# Fitting a helical minibinder to a minor capsid protein

The surface this binder covers on its target, a minor capsid protein, consists mostly of strands and a short connecting loop. It is rich in threonine and serine, with scattered charges, and the 75-residue binder lays two helices against it.

Target sequence: MQLSLYPKDPVNPTSITLNQKTATGQVGATKQLTASVEPSDADDKTVNWKSSADEVAKVDDTGLVTLVTAGHATITATTTNGLEATCAVTVSEAS

Starting binder: SSNLSARERRILRRIQRIIIRLQDINGAINTAISRALQRTSSRRLRRILRRMRDILDAIDETFSRIFRFIDRLLA

Structure prediction before any mutation:
């Protein structure tokens, strides 16, 4: 009897972290955020990125943040199953 | 704005630039730790690495508070 074809239970993400919980910089700079999803063998490690204020700091689908205007913005990385990690960004005027 | 002299403002902006560099280095160390977590199955080592990231996060938050304090002084 062969039972090896039964699917195993999915491995869901249990945590997400960012390499920085805060970031500071001046208008015109970029910052690369890196997300880490655990466990390492999770089946879906897709991360979605958003900014609370695109006019202050924008983030692309790789986690690259562009500092646009002086102010504060929160960058959020979210797994498909709803886990979140944030980075608080402070943007200052270029001197 | 404040009563800061031009020299005092230059000193404060220099400190801010140093903080930016320190936070970037802190982030690079954090990334390296996360990559190590992906490569190891040792439960003891994984706990140590996660604790190290917690410490780095606290350091980063402290740098950010100093940066924002200087922003308020320069405003």
């Amino acid at each position: 009897m062969q039972l090896s074809l039964y699917p195993k239970d999915p491995v869901n993400p249990t945590s997400i972290t960012l390499n920085q919980k805060t970031a500071t910089g001046q208008v015109g700079a970029t910052k690369q955020l890196t997300a880490s999803v655990e466990p390492s063998d999770a089946d879906d490690k897709t991360v979605n990125w958003k900014s609370s204020a695109d006019e202050v700091a924008k983030v692309d689908d790789t986690g690259l943040v562009t500092l646009v205007t002086a102010g504060h913005a929160t960058i959020t990385a979210t797994t498909t199953n709803g886990l979140e990690a944030t980075c608080a960004v402070t943007v200052s005027e270029a001197s | 704005s404040s009563n800061l002299s031009a020299r005092e403002r230059r000193i404060l902006r220099r400190i801010q630039r140093i903080i930016i560099r320190l936070q970037d280095i802190n982030g690079a160390i954090n990334t390296a730790i996360s990559r190590a977590l992906q490569r190891t199955s040792s439960r003891r080592l994984r706990r140590i690495l996660r604790r190290m990231r917690d410490i780095l996060d606290a350091i980063d938050e402290t740098f950010s508070r100093i940066f924002r304090f200087i922003d308020r002084l320069l405003a």

Every structure and binding effect described here is computed rather than measured. Each trial is compared with the baseline, the best design so far. Residues belong to the binder unless marked as the target's.

## The rim and the central strand

R17 on helix 1 grazes target S95, and R46 on helix 2 forms a salt bridge with target E38. Should R17K + R46P be avoided?

Yes, predicted binding drops. K17 only brushes target Q26 and S95, while P46 has no lasting contact. The lost bridge or proline's strain on the helix could be responsible, though neither replacement is tested alone.

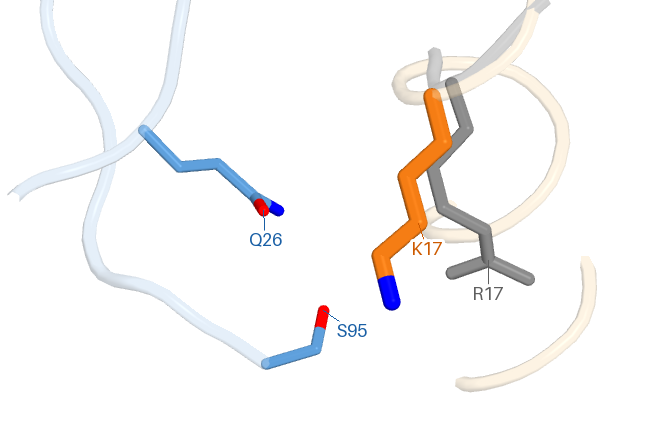
R17K near target Q26 and S95, with the old side chain gray, the new one orange and target residues blue. Throughout, dashed lines are the polar contacts of just the one model drawn; some don't hold up in repeat predictions, and the text doesn't count them.

Q23 on helix 1 hydrogen-bonds to target T22 and T24. Would discarding Q23R mean missing a better binder?

No, predicted binding declines sharply, and no reliable complex emerges. Arginine may be too long, or its charge too costly to bury, against this strand.

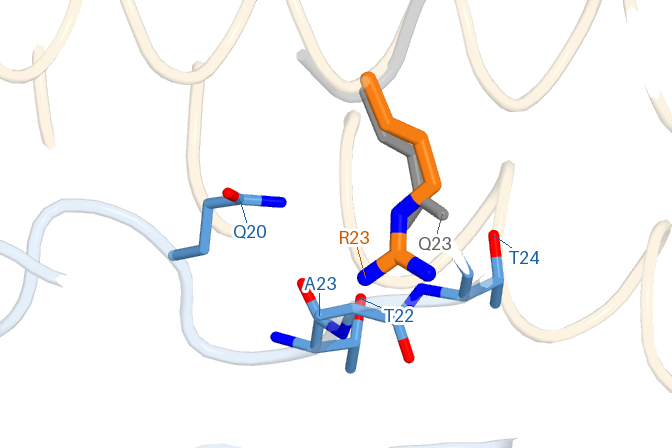
Q23R overlaid on the baseline pose, with target Q20, T22, A23 and T24.

On helix 2, D57 forms a salt bridge with target K21, and R68 skims target H72 and T90. Does D57N + R68Q gain or lose affinity?

It loses a great deal of predicted affinity, and its placement becomes uncertain. Neutralizing D57 is the likelier cause, since R68 makes so little contact.

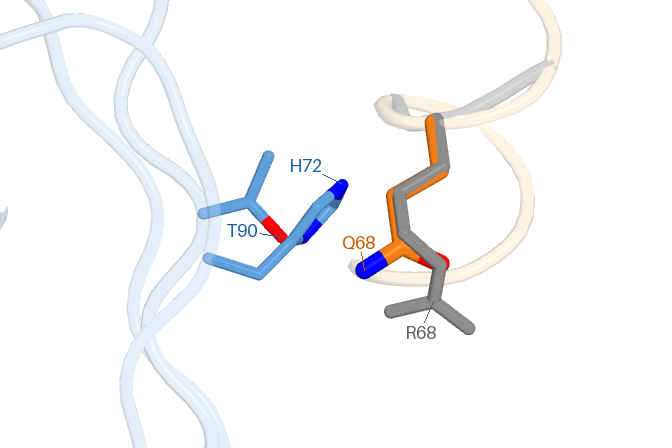
R68Q overlaid on the baseline pose, beside target H72 and T90.

N30 hydrogen-bonds to the backbone of target N19, while F67 rests on target T24, T90 and S92. Does N30S + F67Y reduce affinity?

Yes, modelled affinity falls steeply, leaving no dependable pose. Serine shortens one side chain and tyrosine may bury a hydroxyl without a partner, but their effects cannot be separated.

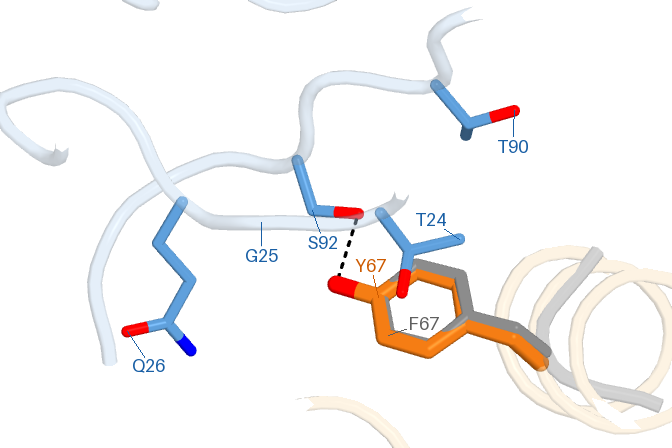
F67Y among target T24, G25, Q26, T90 and S92.

G27 hydrogen-bonds through its backbone to target N19, and F67 covers the patch around target T24. Does G27T + F67L improve binding?

No, predicted binding is far worse, with no trustworthy pose. Threonine may crowd the close approach that glycine allows, and leucine may cover less surface than a flat ring.

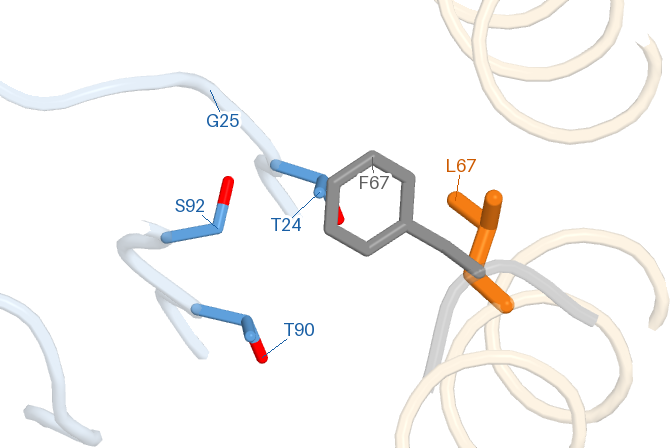
F67L facing target T24, G25, T90 and S92.

The baseline is still the starting design, with Q23 bonded to target T22 and T24. Should Q23H be avoided?

No, it boosts predicted binding and enters the baseline. H23 keeps hydrogen bonds to both threonines, reaches the backbone of target T22, and lies against target T22, A23 and T24. D60 also gains a bond to the backbone of target K21. A compact polar ring seems to combine bonding and packing where arginine fits poorly.

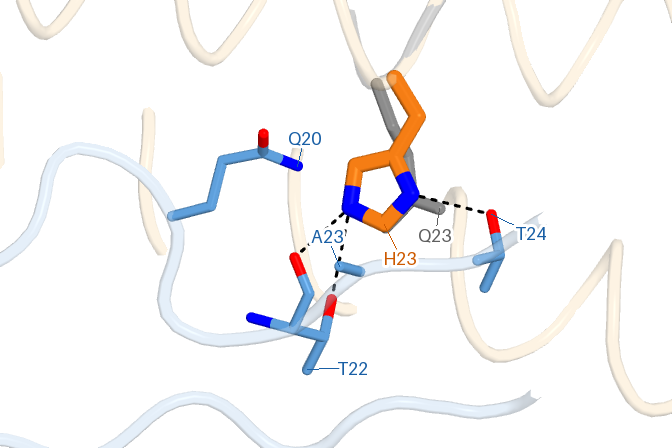
Q23H beside target Q20, T22, A23 and T24.

## The loop around target N19 and its surroundings

On helix 1, N30 now leans on target N19, while T31 bonds to that residue and touches target T34. Would dropping N30S + T31Y mean missing a better binder?

No, computed binding declines. S30 bonds to the backbone of target N19, but Y31 keeps only the contact with target T34, and R53 loses its bond to target T17. Losing threonine's hydrogen bond plausibly contributes.

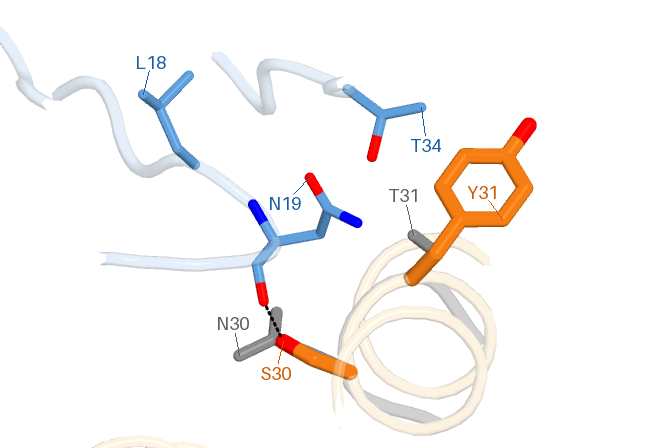
N30S + T31Y with target L18, N19 and T34.

N30 sits against target N19, and S64 on helix 2 against target T22. Does N30Y + S64T gain or lose affinity?

It gains predicted affinity, and both replacements are carried forward. Y30 spreads over target L18 and N19 and hydrogen-bonds to target K21. T64 adds a bond to target T22, and R68 settles against target H72. Both larger side chains plausibly help, so neither gets sole credit.

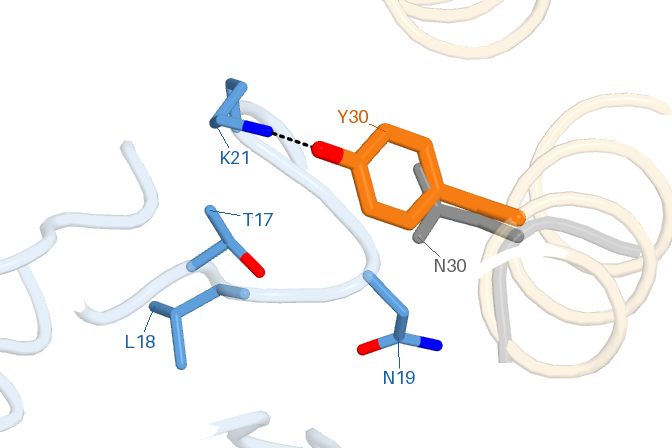
N30Y beside target T17, L18, N19 and K21.

Q16 on helix 1 only just reaches target S92. Does Q16S reduce affinity?

Yes, affinity is predicted to decrease. S16 has no persistent contact. Although T64 gains packing against target T24, I20 loses target Q26, and R68 loses target H72 and T90. The contacts do not explain why the effect spreads so far.

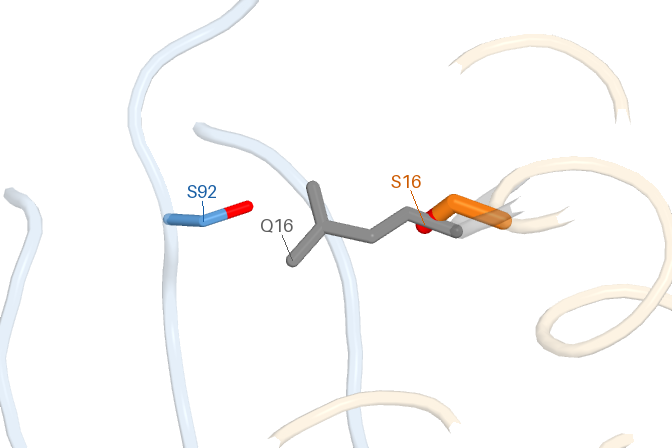
Q16S near target S92.

T31 still bonds to target N19 and touches target T34. Does T31H improve binding?

No, modelled binding is much worse, and the binder cannot be placed with confidence. Together with the tyrosine variant, this suggests that rings suit position 31 less well than a small hydrogen-bonding side chain.

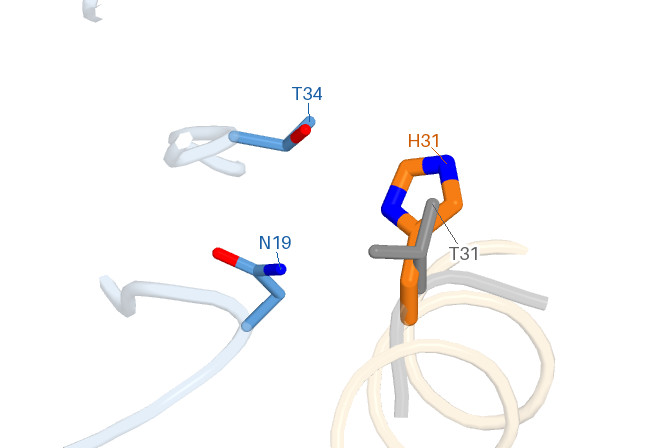
T31H beside target N19 and T34.

## The target's lysines and the patch around its G25

Q16 grazes target S92, and D24 on the same helix forms a salt bridge with target K31. Should Q16S + D24K be avoided?

Yes, predicted binding drops heavily, with no reliable pose. Q16S alone costs less, so the extra harm probably comes from D24K setting one positive charge against another.

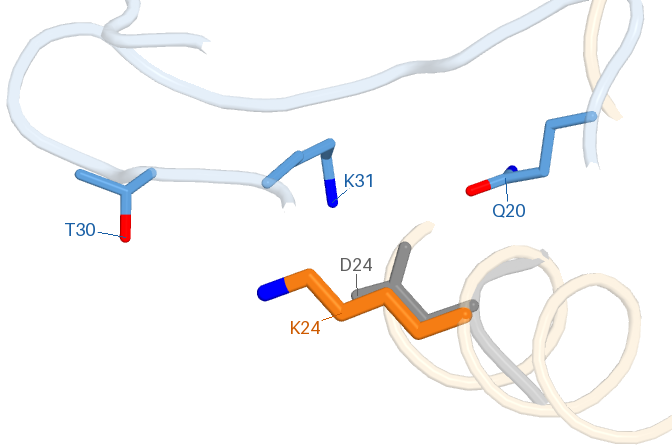
D24K overlaid on the baseline pose, with target Q20, T30 and K31.

I20 on helix 1 lies over target T24, G25 and Q26. Would leaving out I20H mean missing a better binder?

No, expected binding declines greatly. The pose shifts, H20 finds no stable contact, H23 loses its bonds to target T22, and R13 leaves target S95. The flat spot at the glycine probably favors a nonpolar side chain.

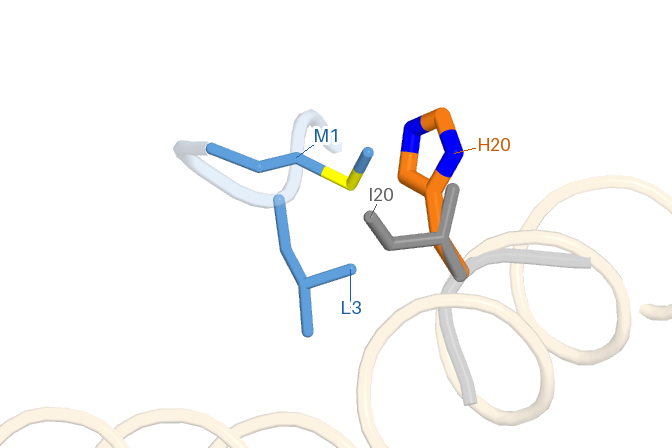
I20H with the old binder overlaid on the new pose, showing target M1 and L3.

F67 covers target T24, G25, T90 and S92, and D71, a helical turn away, brushes the last two. Does F67Y + D71S gain or lose affinity?

It loses much of its predicted affinity and has no convincing pose. Both variants containing F67Y fare badly, which casts suspicion on the added hydroxyl without isolating it.

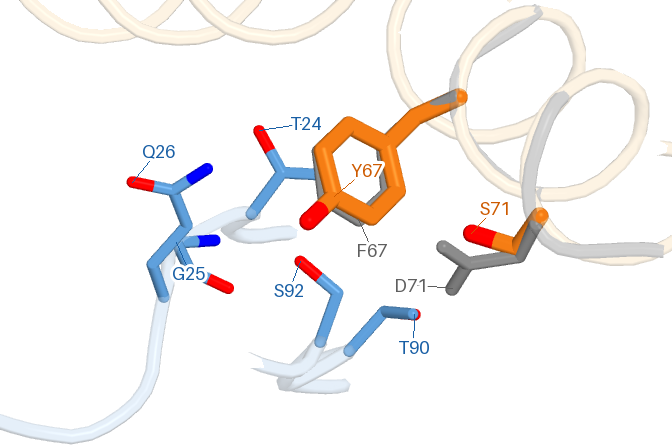
F67Y + D71S overlaid on the baseline pose, with target T24, G25, Q26, T90 and S92.

On helix 2, E61 scarcely reaches target T22, and D71 skims target T90 and S92. Does E61P + D71I reduce affinity?

No, predicted affinity increases, and the pair joins the baseline. I71 rests on target S92, while P61 stays marginal. S34 gains a bond to target S36, and R53 takes over from R46 in bridging target E38, though some other contacts disappear. Isoleucine may extend the nonpolar patch beside F67. Proline usually strains helices, and its role here is unexplained.

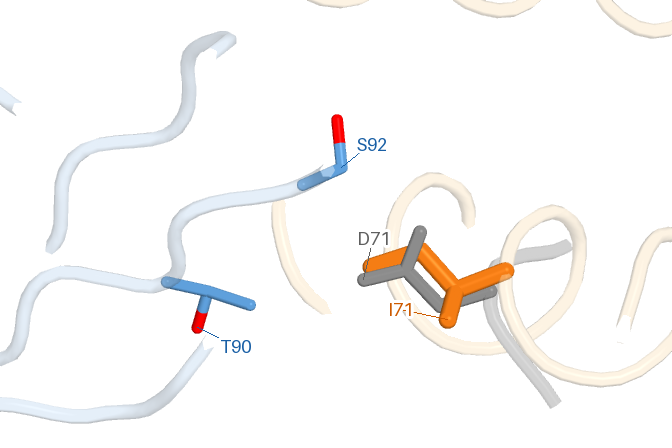
D71I beside target T90 and S92.

I20 now rests on target G25, and D57 pairs with target K21. Does I20L + D57N improve binding?

No, computed binding is far worse. L20 touches target T24 instead, and N57 meets target K21 without a salt bridge. Other contacts rearrange, with H23 trading its bond to target T24 for one to target Q20. The lost charge is a likely cause, though leucine may contribute.

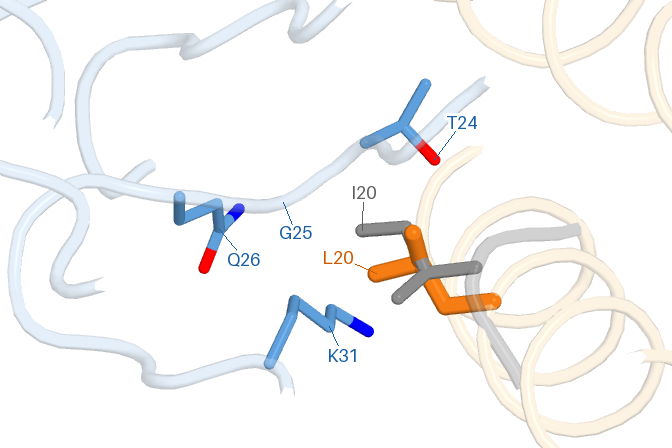
I20L among target T24, G25, Q26 and K31.

## The aspartates of helix 2

D57 offers target K21 both packing and an opposite charge. Should D57I be avoided?

Yes, predicted binding drops sharply. I57 still touches the lysine, but the bridge is gone, as are the links from S34 to target S36 and from R50 to target E38. This single replacement agrees with both D57N variants: packing apparently cannot substitute for the charge.

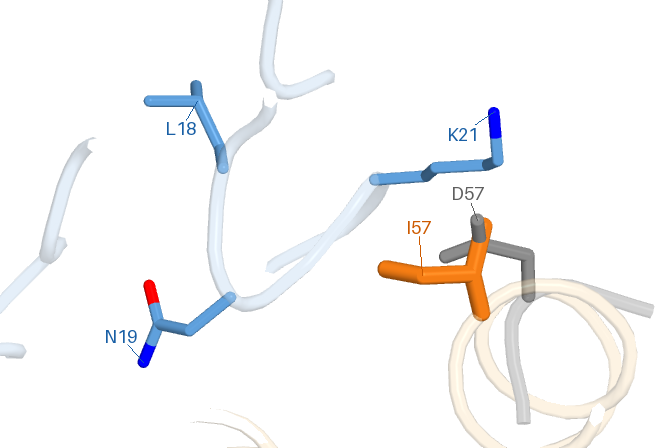
D57I near target L18, N19 and K21.

D60 hydrogen-bonds to the backbone of target K21 and T22, and F67 spans target T24, G25, T90 and S92. Would setting aside D60N + F67D mean missing a better binder?

No, modelled binding declines steeply, and no credible pose remains. Asparagine may accept backbone hydrogen bonds less well, and aspartate puts a charge where a ring fits. Either could be responsible.

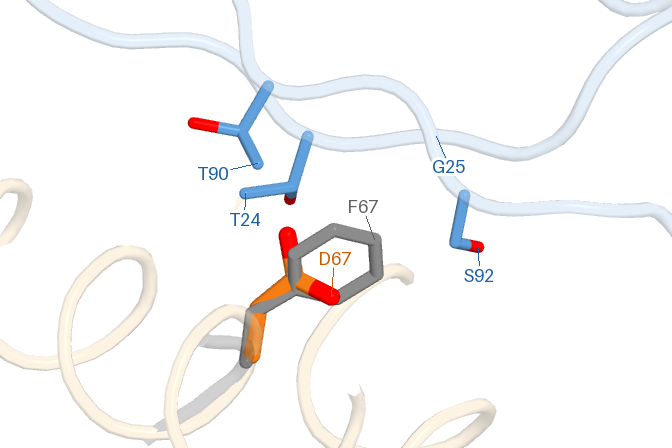
F67D overlaid on the baseline pose, with target T24, G25, T90 and S92.

## The whole interface

The best design carries Q23H + N30Y + E61P + S64T + D71I. It is predicted to bind far better than the start, and its interface is modelled with confidence.

Final binder: SSNLSARERRILRRIQRIIIRLHDINGAIYTAISRALQRTSSRRLRRILRRMRDILDAIDPTFTRIFRFIIRLLA

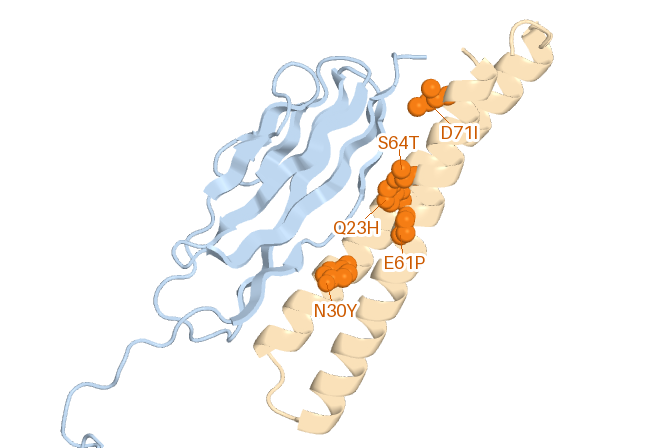
The final complex, with the target pale blue, the binder pale orange and side chains that differ from the start as orange spheres.

The predictions favor side chains that both pack and hydrogen-bond along target L18 to T24. Histidine at 23 is the clearest case, with tyrosine at 30 and threonine at 64 supported as a pair. They also favor acids at 24 and 57, facing target K31 and K21, and nonpolar cover from I20, F67 and perhaps I71. The best model keeps the small G27 and T31 beside target N19, D60 against the target's backbone, and R50 and R53 beside target E38.

The predictions disfavor arginine at 23, histidine at 20, rings at 31, serine at 16, and neutralizing D57 or reversing the charge of D24. Every variant that replaces F67 also fares much worse, although each carries a second replacement.